Student: The target is the T6SS immunity protein Tdi1 C-terminal domain-containing protein, from bacteria.

Target sequence: MRAKGELLALRDYLIDQEDYDWSAMLSPWYGLVPEEFTLWMVNRFGDLIVVLGDGSIEMLDVSAGTRTRLAENRDEFGDRIDEEENANTWLMIPLVDACVQQGLLLEPGQCYSFTTPPILGGDYSVANTEVASIVDHYKLYGQLYQQLKDLPDGTQVSWRRT

Starting minibinder: VTVTVTVVDPDDEDDDEDVEVFYIRRRGDGELTELERRRREAAARGSGASAETRRRILREAPDWQARRLGR

The two are predicted to dock like this:
Amino acid sequence: MRAKGELLALRDYLIDQEDYDWSAMLSPWYGLVPEEFTLWMVNRFGDLIVVLGDGSIEMLDVSAGTRTRLAENRDEFGDRIDEEENANTWLMIPLVDACVQQGLLLEPGQCYSFTTPPILGGDYSVANTEVASIVDHYKLYGQLYQQLKDLPDGTQVSWRRT
Amino acid sequence: VTVTVTVVDPDDEDDDEDVEVFYIRRRGDGELTELERRRREAAARGSGASAETRRRILREAPDWQARRLGR
């Protein structure tokens, strides 16, 4: 718990999405992402909250390689994110708070990344969290996704970064 | 950064002993990820956002940095 009852702002849980070529950075996931969408928010782990052409809201979780419906429209999104469980899991609030509390802080251009990515079973814990540049985060996870996307869940793999 | 993934045959006992092995986990069996099983049961089980923090999210969310994308 933060001392002095400090109130948190939304931007404590989002990254600044300016100055990136999102179409290029997200190209490895084109088999997963919608054909057209509005990028609305990006949490500090690089997960994307997007608005589709029909007004529905989805999360594109690049580190787990999944796509999840969050709401049918913005009004419903507002109702749903008011629920503690949704806010905590969509914005990763407890983990971000734990990272900050342990001194794992972000500079501009950085996001949190996982040492063992969730698509490979990595835990959502500070011990499995590191700081990365936003560009490197998507480059690494995009390469990983591309090599894993056609393999069945449960396939046993090894991997390395060089 | 270059990422290389190698499929490991569990029946092949001559694999490199120094290699850590992982299992691919994208979806739960037989249903949606349920946001990856509620992010592995709400990581850290910490306090979570206060009601006031959640209301601030609602006040700040609309139209922030919206950018249309497509391939």

Tutor: All the structures and binding effects we discuss are computed, not measured.

Student: What does Y23R/R27K do to the binder? Tyr23 rests against the target's Gln156, and Arg27's backbone hydrogen-bonds to the target's Asp153.

Tutor: Predicted affinity is about the same, so the starting sequence remains our working design. Arg23 keeps the contact and adds a hydrogen bond to the backbone of target Gly154. Lys27 preserves the backbone bond, which needs no particular side chain.

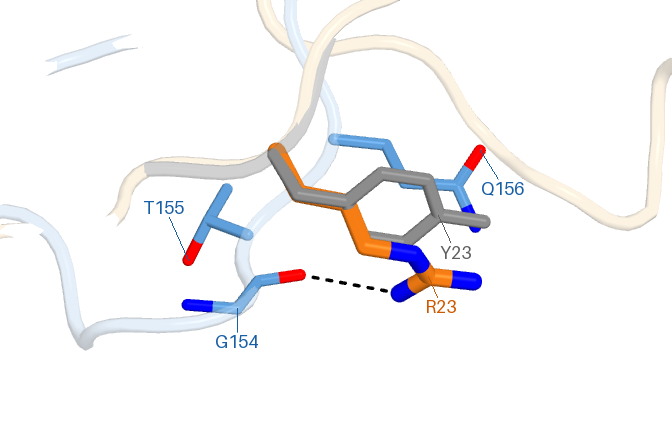
Y23R beside target Gly154, Thr155 and Gln156, with the old side chain gray, the new one orange and target residues blue. Throughout, dashed lines are the polar contacts of just the one model drawn; a bond that most other predictions lack is treated as absent in the text.

Student: Suppose Y23R comes with A66F, where Ala66 grazes target Thr38 and Leu39?

Tutor: The variant performs similarly in silico and is set aside. Arg23 bonds as before and Phe66 lies against target Thr38 and Trp40, but small losses elsewhere may offset this.

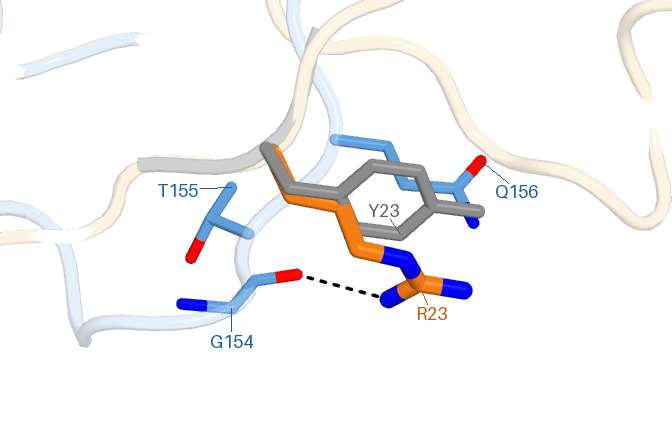
Y23R with target Gly154, Thr155 and Gln156.

Student: And Y23F/L58M/E60S? In the binder's helix, Leu58 meets target Gly78, Ile81 and Asp82, and Glu60 meets target Leu10.

Tutor: Predicted binding hardly moves, and we keep the working design. Phe23 still covers target Gln156, suggesting the hydroxyl is dispensable. Met58 retains only target Ile81, and Ser60 has no lasting partner.

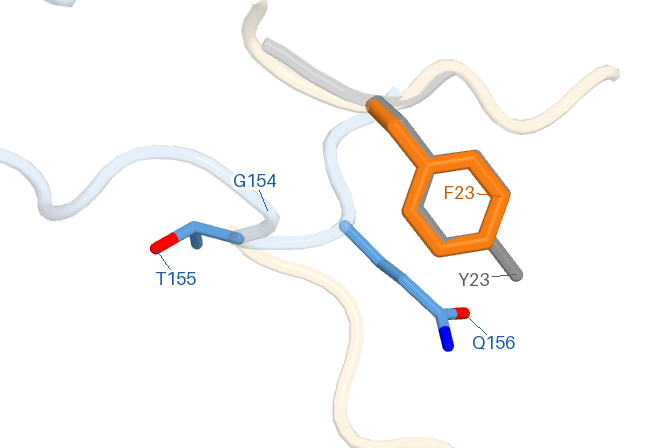
Y23F with target Gly154, Thr155 and Gln156.

Student: What about V21Y/G70E? Both sit in loops, Val21 against target Gln156 and Gly70 just brushing target Ser23, Glu35 and Glu36.

Tutor: This is expected to be a comparable binder, and is not adopted. Tyr21 additionally reaches target Ser158. Glu70 stays at the margin, perhaps too loosely engaged for the neighboring acids to repel it much.

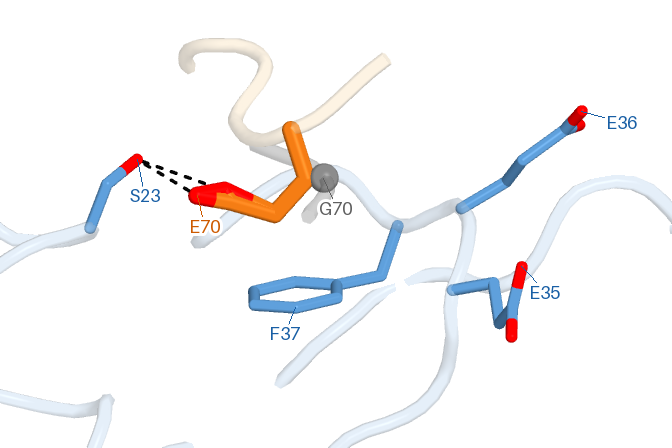
G70E near target Ser23, Glu35, Glu36 and Phe37.

Student: Next is R26Q/D63N/Q65M. Arg26 touches target Ile119, forms a salt bridge with Asp153 and bonds to the backbones of Leu148 and Leu151. Binder Asp63 has no stable partner, and Gln65 touches target Gln17.

Tutor: Predicted affinity is essentially unchanged, as is the working design. Gln26 holds only target Asp153, without the salt bridge, and Asn63 stays free. Met65 finds target Trp40 and Met41, a hydrophobic contact that may compensate.

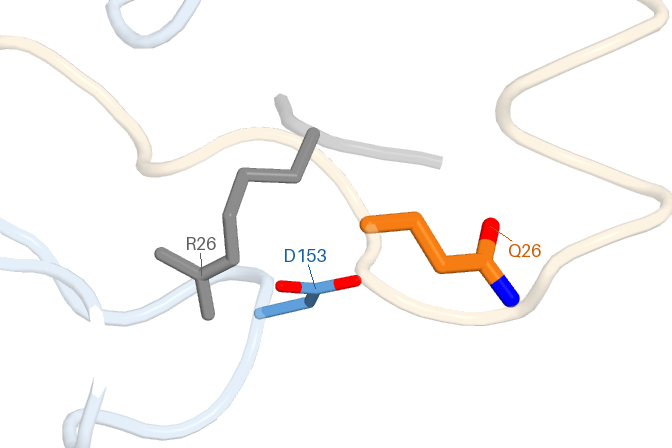
R26Q beside target Asp153, with the old binder overlaid on the new pose.

Student: How does V21I/R67I/L69I fare? Val21 touches target Gln156. Arg67 and Leu69 lean on target Trp22 and pair through their backbones with target Leu39 and Phe37, respectively.

Tutor: It comes out level in silico and is dropped. Ile21 keeps its contact. The tail slides along, with Ile67 now pairing with target Phe37 and Ile69 with target Glu35, apparently an equivalent arrangement.

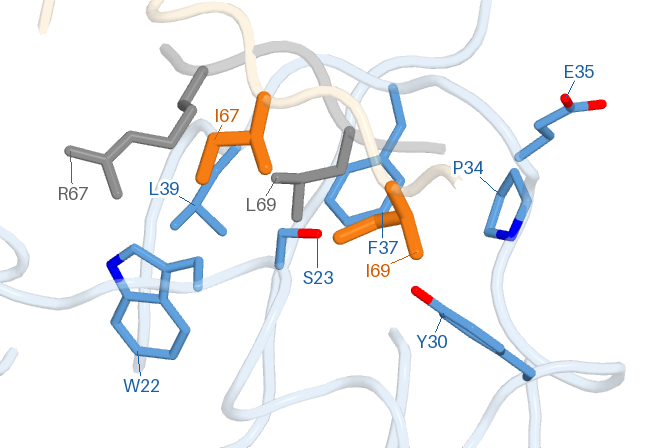
R67I and L69I near target Trp22, Glu35, Phe37 and Leu39, with the old binder overlaid on the new pose.

Student: And F22V/T33N/E60I? Phe22, in the second strand, sits against target Thr116, Leu120 and Trp159 and pairs with Val157. Binder Thr33 is free, and Glu60 touches target Leu10.

Tutor: Little change in binding is predicted, so nothing carries forward. Val22 still provides hydrophobic contact, with target Leu120 and Val157, which may suffice. Asn33 picks up target Thr66, while Ile60 loses touch.

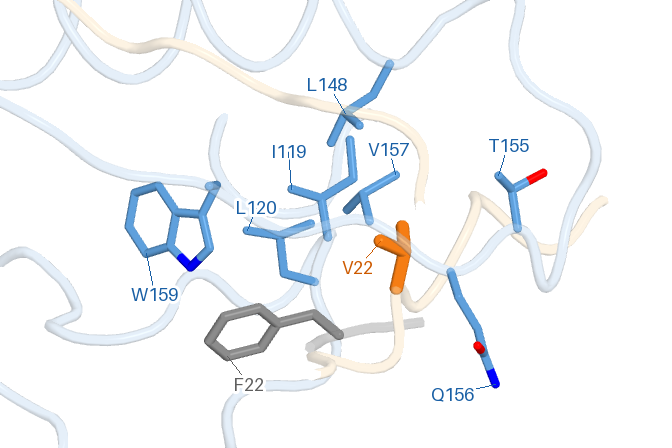
F22V near target Leu120, Val157 and Trp159.

Student: What about F22P/E36D/R40E, changing that same phenylalanine and two helix residues without steady contacts?

Tutor: This is predicted to destabilize the complex and is discarded. No reliable binding pose emerges. Proline lacks the backbone NH used in strand pairing, and Glu40 adds negative charge to a helix facing an acidic surface. Either could contribute.

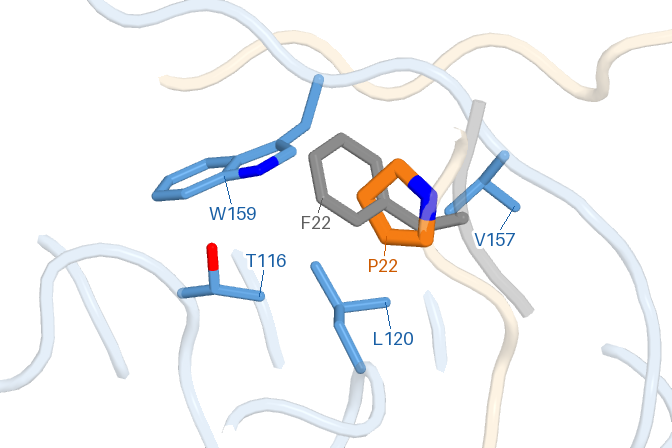
F22P with target Thr116, Leu120, Val157 and Trp159.

Student: Then L35A/I57V? Leu35 skims target Met59 and Thr68, while Ile57 packs against target Leu10, Ile81 and Leu91.

Tutor: It outperforms in silico and becomes the working design. Ala35 makes only glancing contact and Val57 keeps just target Leu10, but binder Arg38, Arg39 and Ala43 gain target Gly121, Met59 and Asn88, respectively. Smaller side chains may let the helix settle better.

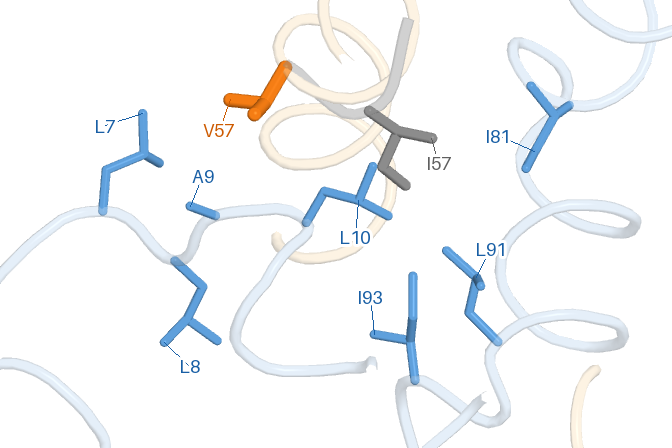
I57V near target Leu10, Ile81, Leu91 and Ile93.

Student: What of V5Q/G48Y/G70H? Val5, in the first strand, lies against target Gln147, Leu148 and Val157. Gly48's backbone bonds to target Glu84, and Gly70 is peripheral.

Tutor: Predicted affinity is lower, so we leave it. His70 bonds to target Glu36, but Tyr48 loses the backbone bond, Gln5 moves to target Thr155, and binder Thr2 no longer pairs with target Thr162. A polar side chain probably suits valine's hydrophobic site poorly, though it is not tested alone.

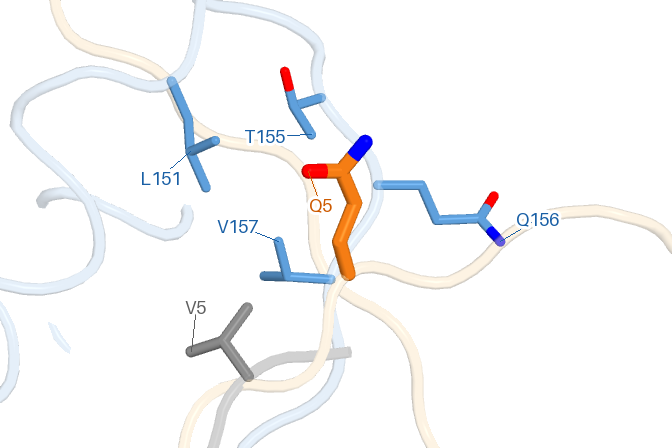
V5Q near target Leu151, Thr155, Gln156 and Val157, with the old binder overlaid on the new pose.

Student: And A44R/L58V/A66F? Ala44 is free, Leu58 now only grazes target Ile81, and Ala66 brushes target Thr38, Leu39 and Trp40.

Tutor: The complex is predicted to be about equally stable, and the working design stands. Arg44 forms a salt bridge with target Glu85, Val58 meets target Phe77 and Ile81, and Phe66 remains marginal. The added contacts bring no evident benefit.

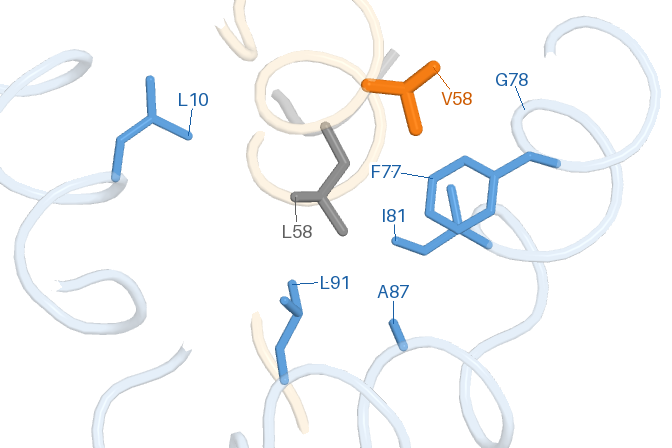
L58V near target Phe77, Gly78 and Ile81.

Student: How about D9P/Y23R? Asp9 is an unengaged loop residue, and Tyr23 still rests on target Gln156.

Tutor: Predicted affinity stays similar, and we pass over it. Pro9 hardly reaches the target. Arg23 again bonds to target Gly154, which seems insufficient to tip the balance.

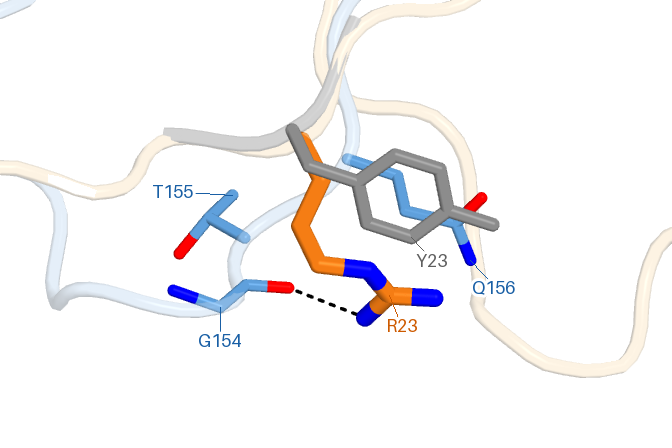
Y23R with target Gly154, Thr155 and Gln156.

Student: And V3T/R71Y? Val3 nestles against target Leu140, Gln143 and Leu144. Arg71 touches target Tyr30 and pairs with Glu35's backbone.

Tutor: This is expected to be a weaker binder and is not kept. Thr3 retains its neighbors and adds hydrogen bonds to target Trp159 and Arg160. Tyr71 trades the pairing for bonds to the target backbone at Tyr30 and Val33. Burying a hydroxyl among leucines may be costly, but the contacts give no clear explanation.

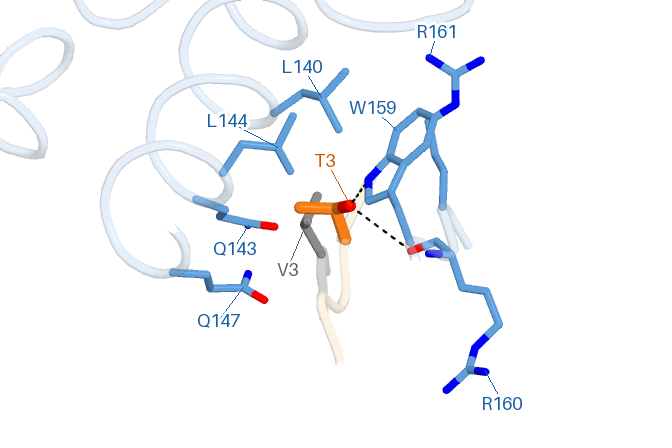
V3T among target Leu140, Gln143, Leu144, Trp159 and Arg160.

Student: What happens with V19L/R26Q/R55I? Val19 grazes target Ser158, while Arg26 and Arg55 form salt bridges with target Asp153 and Asp82, respectively.

Tutor: It is predicted to weaken binding sharply and is rejected. No dependable pose is found. R26Q is tolerated in an earlier variant, so losing Arg55, or both salt bridges together, may be the problem.

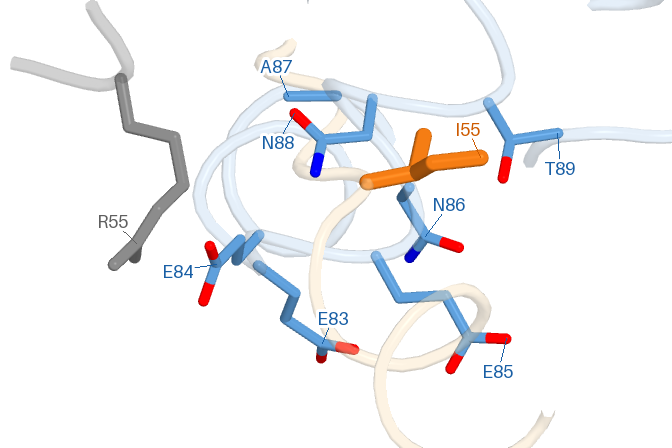
R55I near target Glu83 to Thr89, with the variant overlaid on the earlier design's pose.

Student: And Y23R/T53S/L58V? Tyr23 contacts target Gln156, while Thr53 and Leu58 only brush target Leu7 and Ile81, respectively.

Tutor: Predicted affinity is higher, making this the working design. Arg23 bonds to target Gly154, Val58 touches target Asp82, and Ser53 hydrogen-bonds to target Tyr13 and Asp97. Binder Ser47 and Ser50 also gain bonds, to target Glu84 and Asp97. The other two mutations appear in neutral variants, so Ser53 is a plausible contributor, though never isolated.

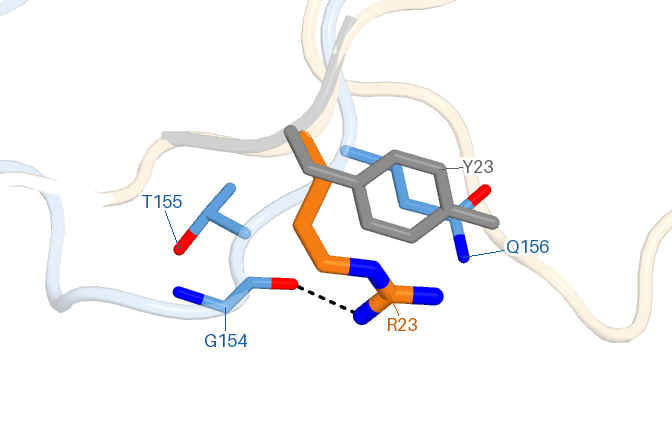
Y23R with target Gly154, Thr155 and Gln156.

Student: What about V7A/F22S/S47D? Val7 lies on target Leu151 and Thr155, Phe22 occupies its site by target Trp159, and Ser47 bonds to target Glu84.

Tutor: It underperforms severely in silico and goes no further. There is no trustworthy pose to inspect. Both strands lose hydrophobic bulk, and Asp47 would face a like charge, so several causes are possible.

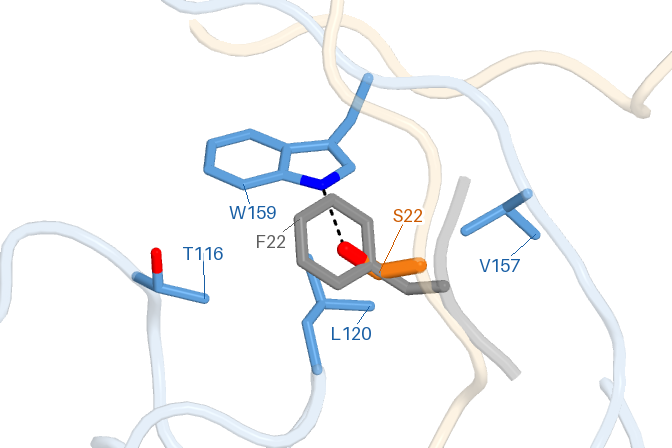
F22S with target Thr116, Leu120, Val157 and Trp159.

Student: And T4L/E60D/Q65G? Thr4 pairs with target Arg160, Glu60 skims target Ala9, and Gln65 now has no steady contact.

Tutor: Predicted affinity is far lower, so the working design stays. Leu4 keeps the pairing, Asp60 is unengaged and Gly65 scarcely touches. The pose shifts, costing the helix contacts with target Met59, Glu84 and Tyr124. Aspartate and glycine both favor helices less, which might explain it.

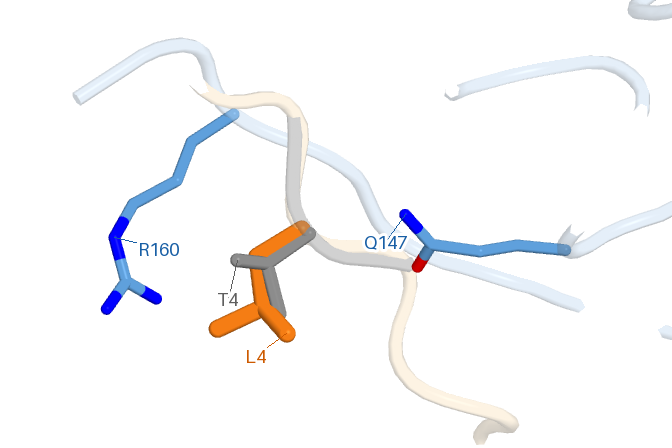
T4L near target Gln147 and Arg160.

Student: Then R23Y/A43L/R54P? Arg23 bonds to target Gly154, Ala43 sits against target Asn88 and Thr89, and Arg54 lies along target Glu84, Ala87 and Ile93.

Tutor: This is predicted to destabilize the complex greatly and is abandoned. Tyr23 loses the bond, Leu43 reaches target Met92 and Pro94, and Pro54 loses contact. The binder shifts, breaking polar links to target Glu84, Glu85 and Asp97. Proline probably distorts the helix, and leucine may crowd it.

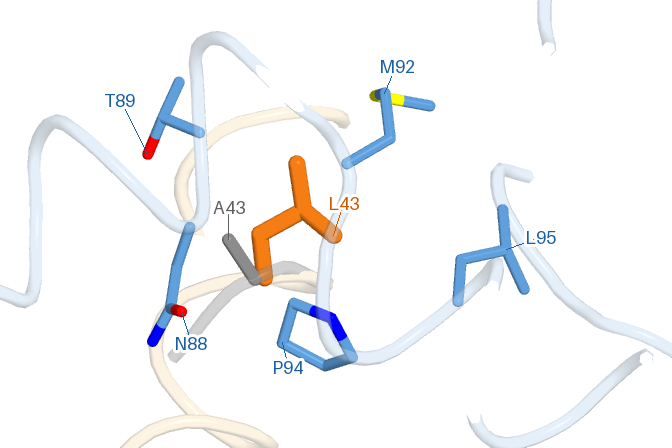
A43L near target Asn88, Thr89, Met92 and Pro94.

Student: What does A44R/A61L/P62L do? Ala44 and Pro62 have no steady partners, and Ala61 just reaches target Leu10.

Tutor: It is predicted to strengthen binding and is adopted. Leu61 fills a hydrophobic patch of target Leu10, Met41, Phe77 and Ile81, Leu62 touches target Gly78, and Arg44 bridges to target Glu85. Since A44R also appears in a neutral variant, better packing and removal of a helix proline seem likelier explanations.

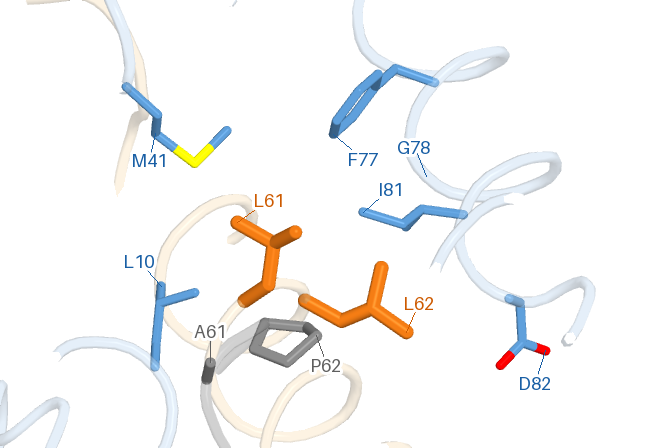
A61L and P62L near target Leu10, Met41, Phe77, Gly78 and Ile81.

Student: Which design is best overall?

Tutor: This last one, combining L35A/I57V, Y23R/T53S/L58V and A44R/A61L/P62L. It is expected to be a far stronger binder than the start, and its modelled interface is confident.

Final sequence: VTVTVTVVDPDDEDDDEDVEVFRIRRRGDGELTEAERRRREAARRGSGASAESRRRVVRELLDWQARRLGR

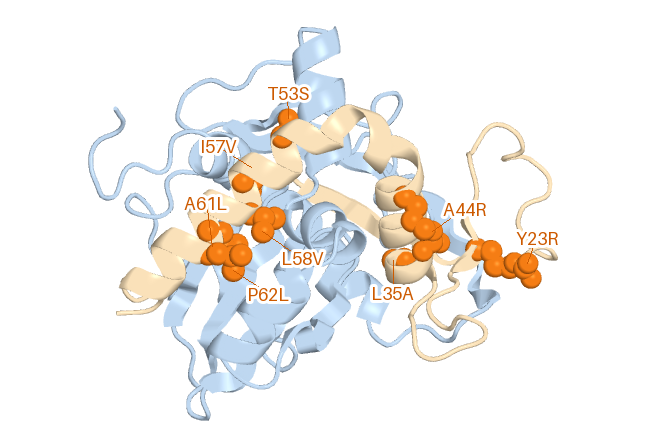
The final complex, with the target pale blue, the binder pale orange and side chains that differ from the start as orange spheres.

Student: So what does this target want from a binder?

Tutor: The predictions favor two strands pairing with the target's Gly154 to Thr162 segment, with hydrophobic side chains at binder positions 3, 5, 7, 22 and 24. Position 23 accepts arginine or an aromatic ring.

Along the helix, they favor arginines facing the target's acids: binder Arg39 at Asp47 and Asp61, Arg40 and Arg44 at Glu85, and Arg54 at Glu84. Small residues suit binder positions 35, 43 and 57, serines at 50 and 53 reach target Asp97, and leucine at 61 covers the hydrophobic patch.

Most mutations are judged in groups, so individual blame is uncertain. Still, the predictions argue against polar residues at the strands' hydrophobic sites, proline in a pairing strand, proline or glycine within the helix, and lost positive or added negative charge opposite the target's Asp82, Glu84 and Glu85.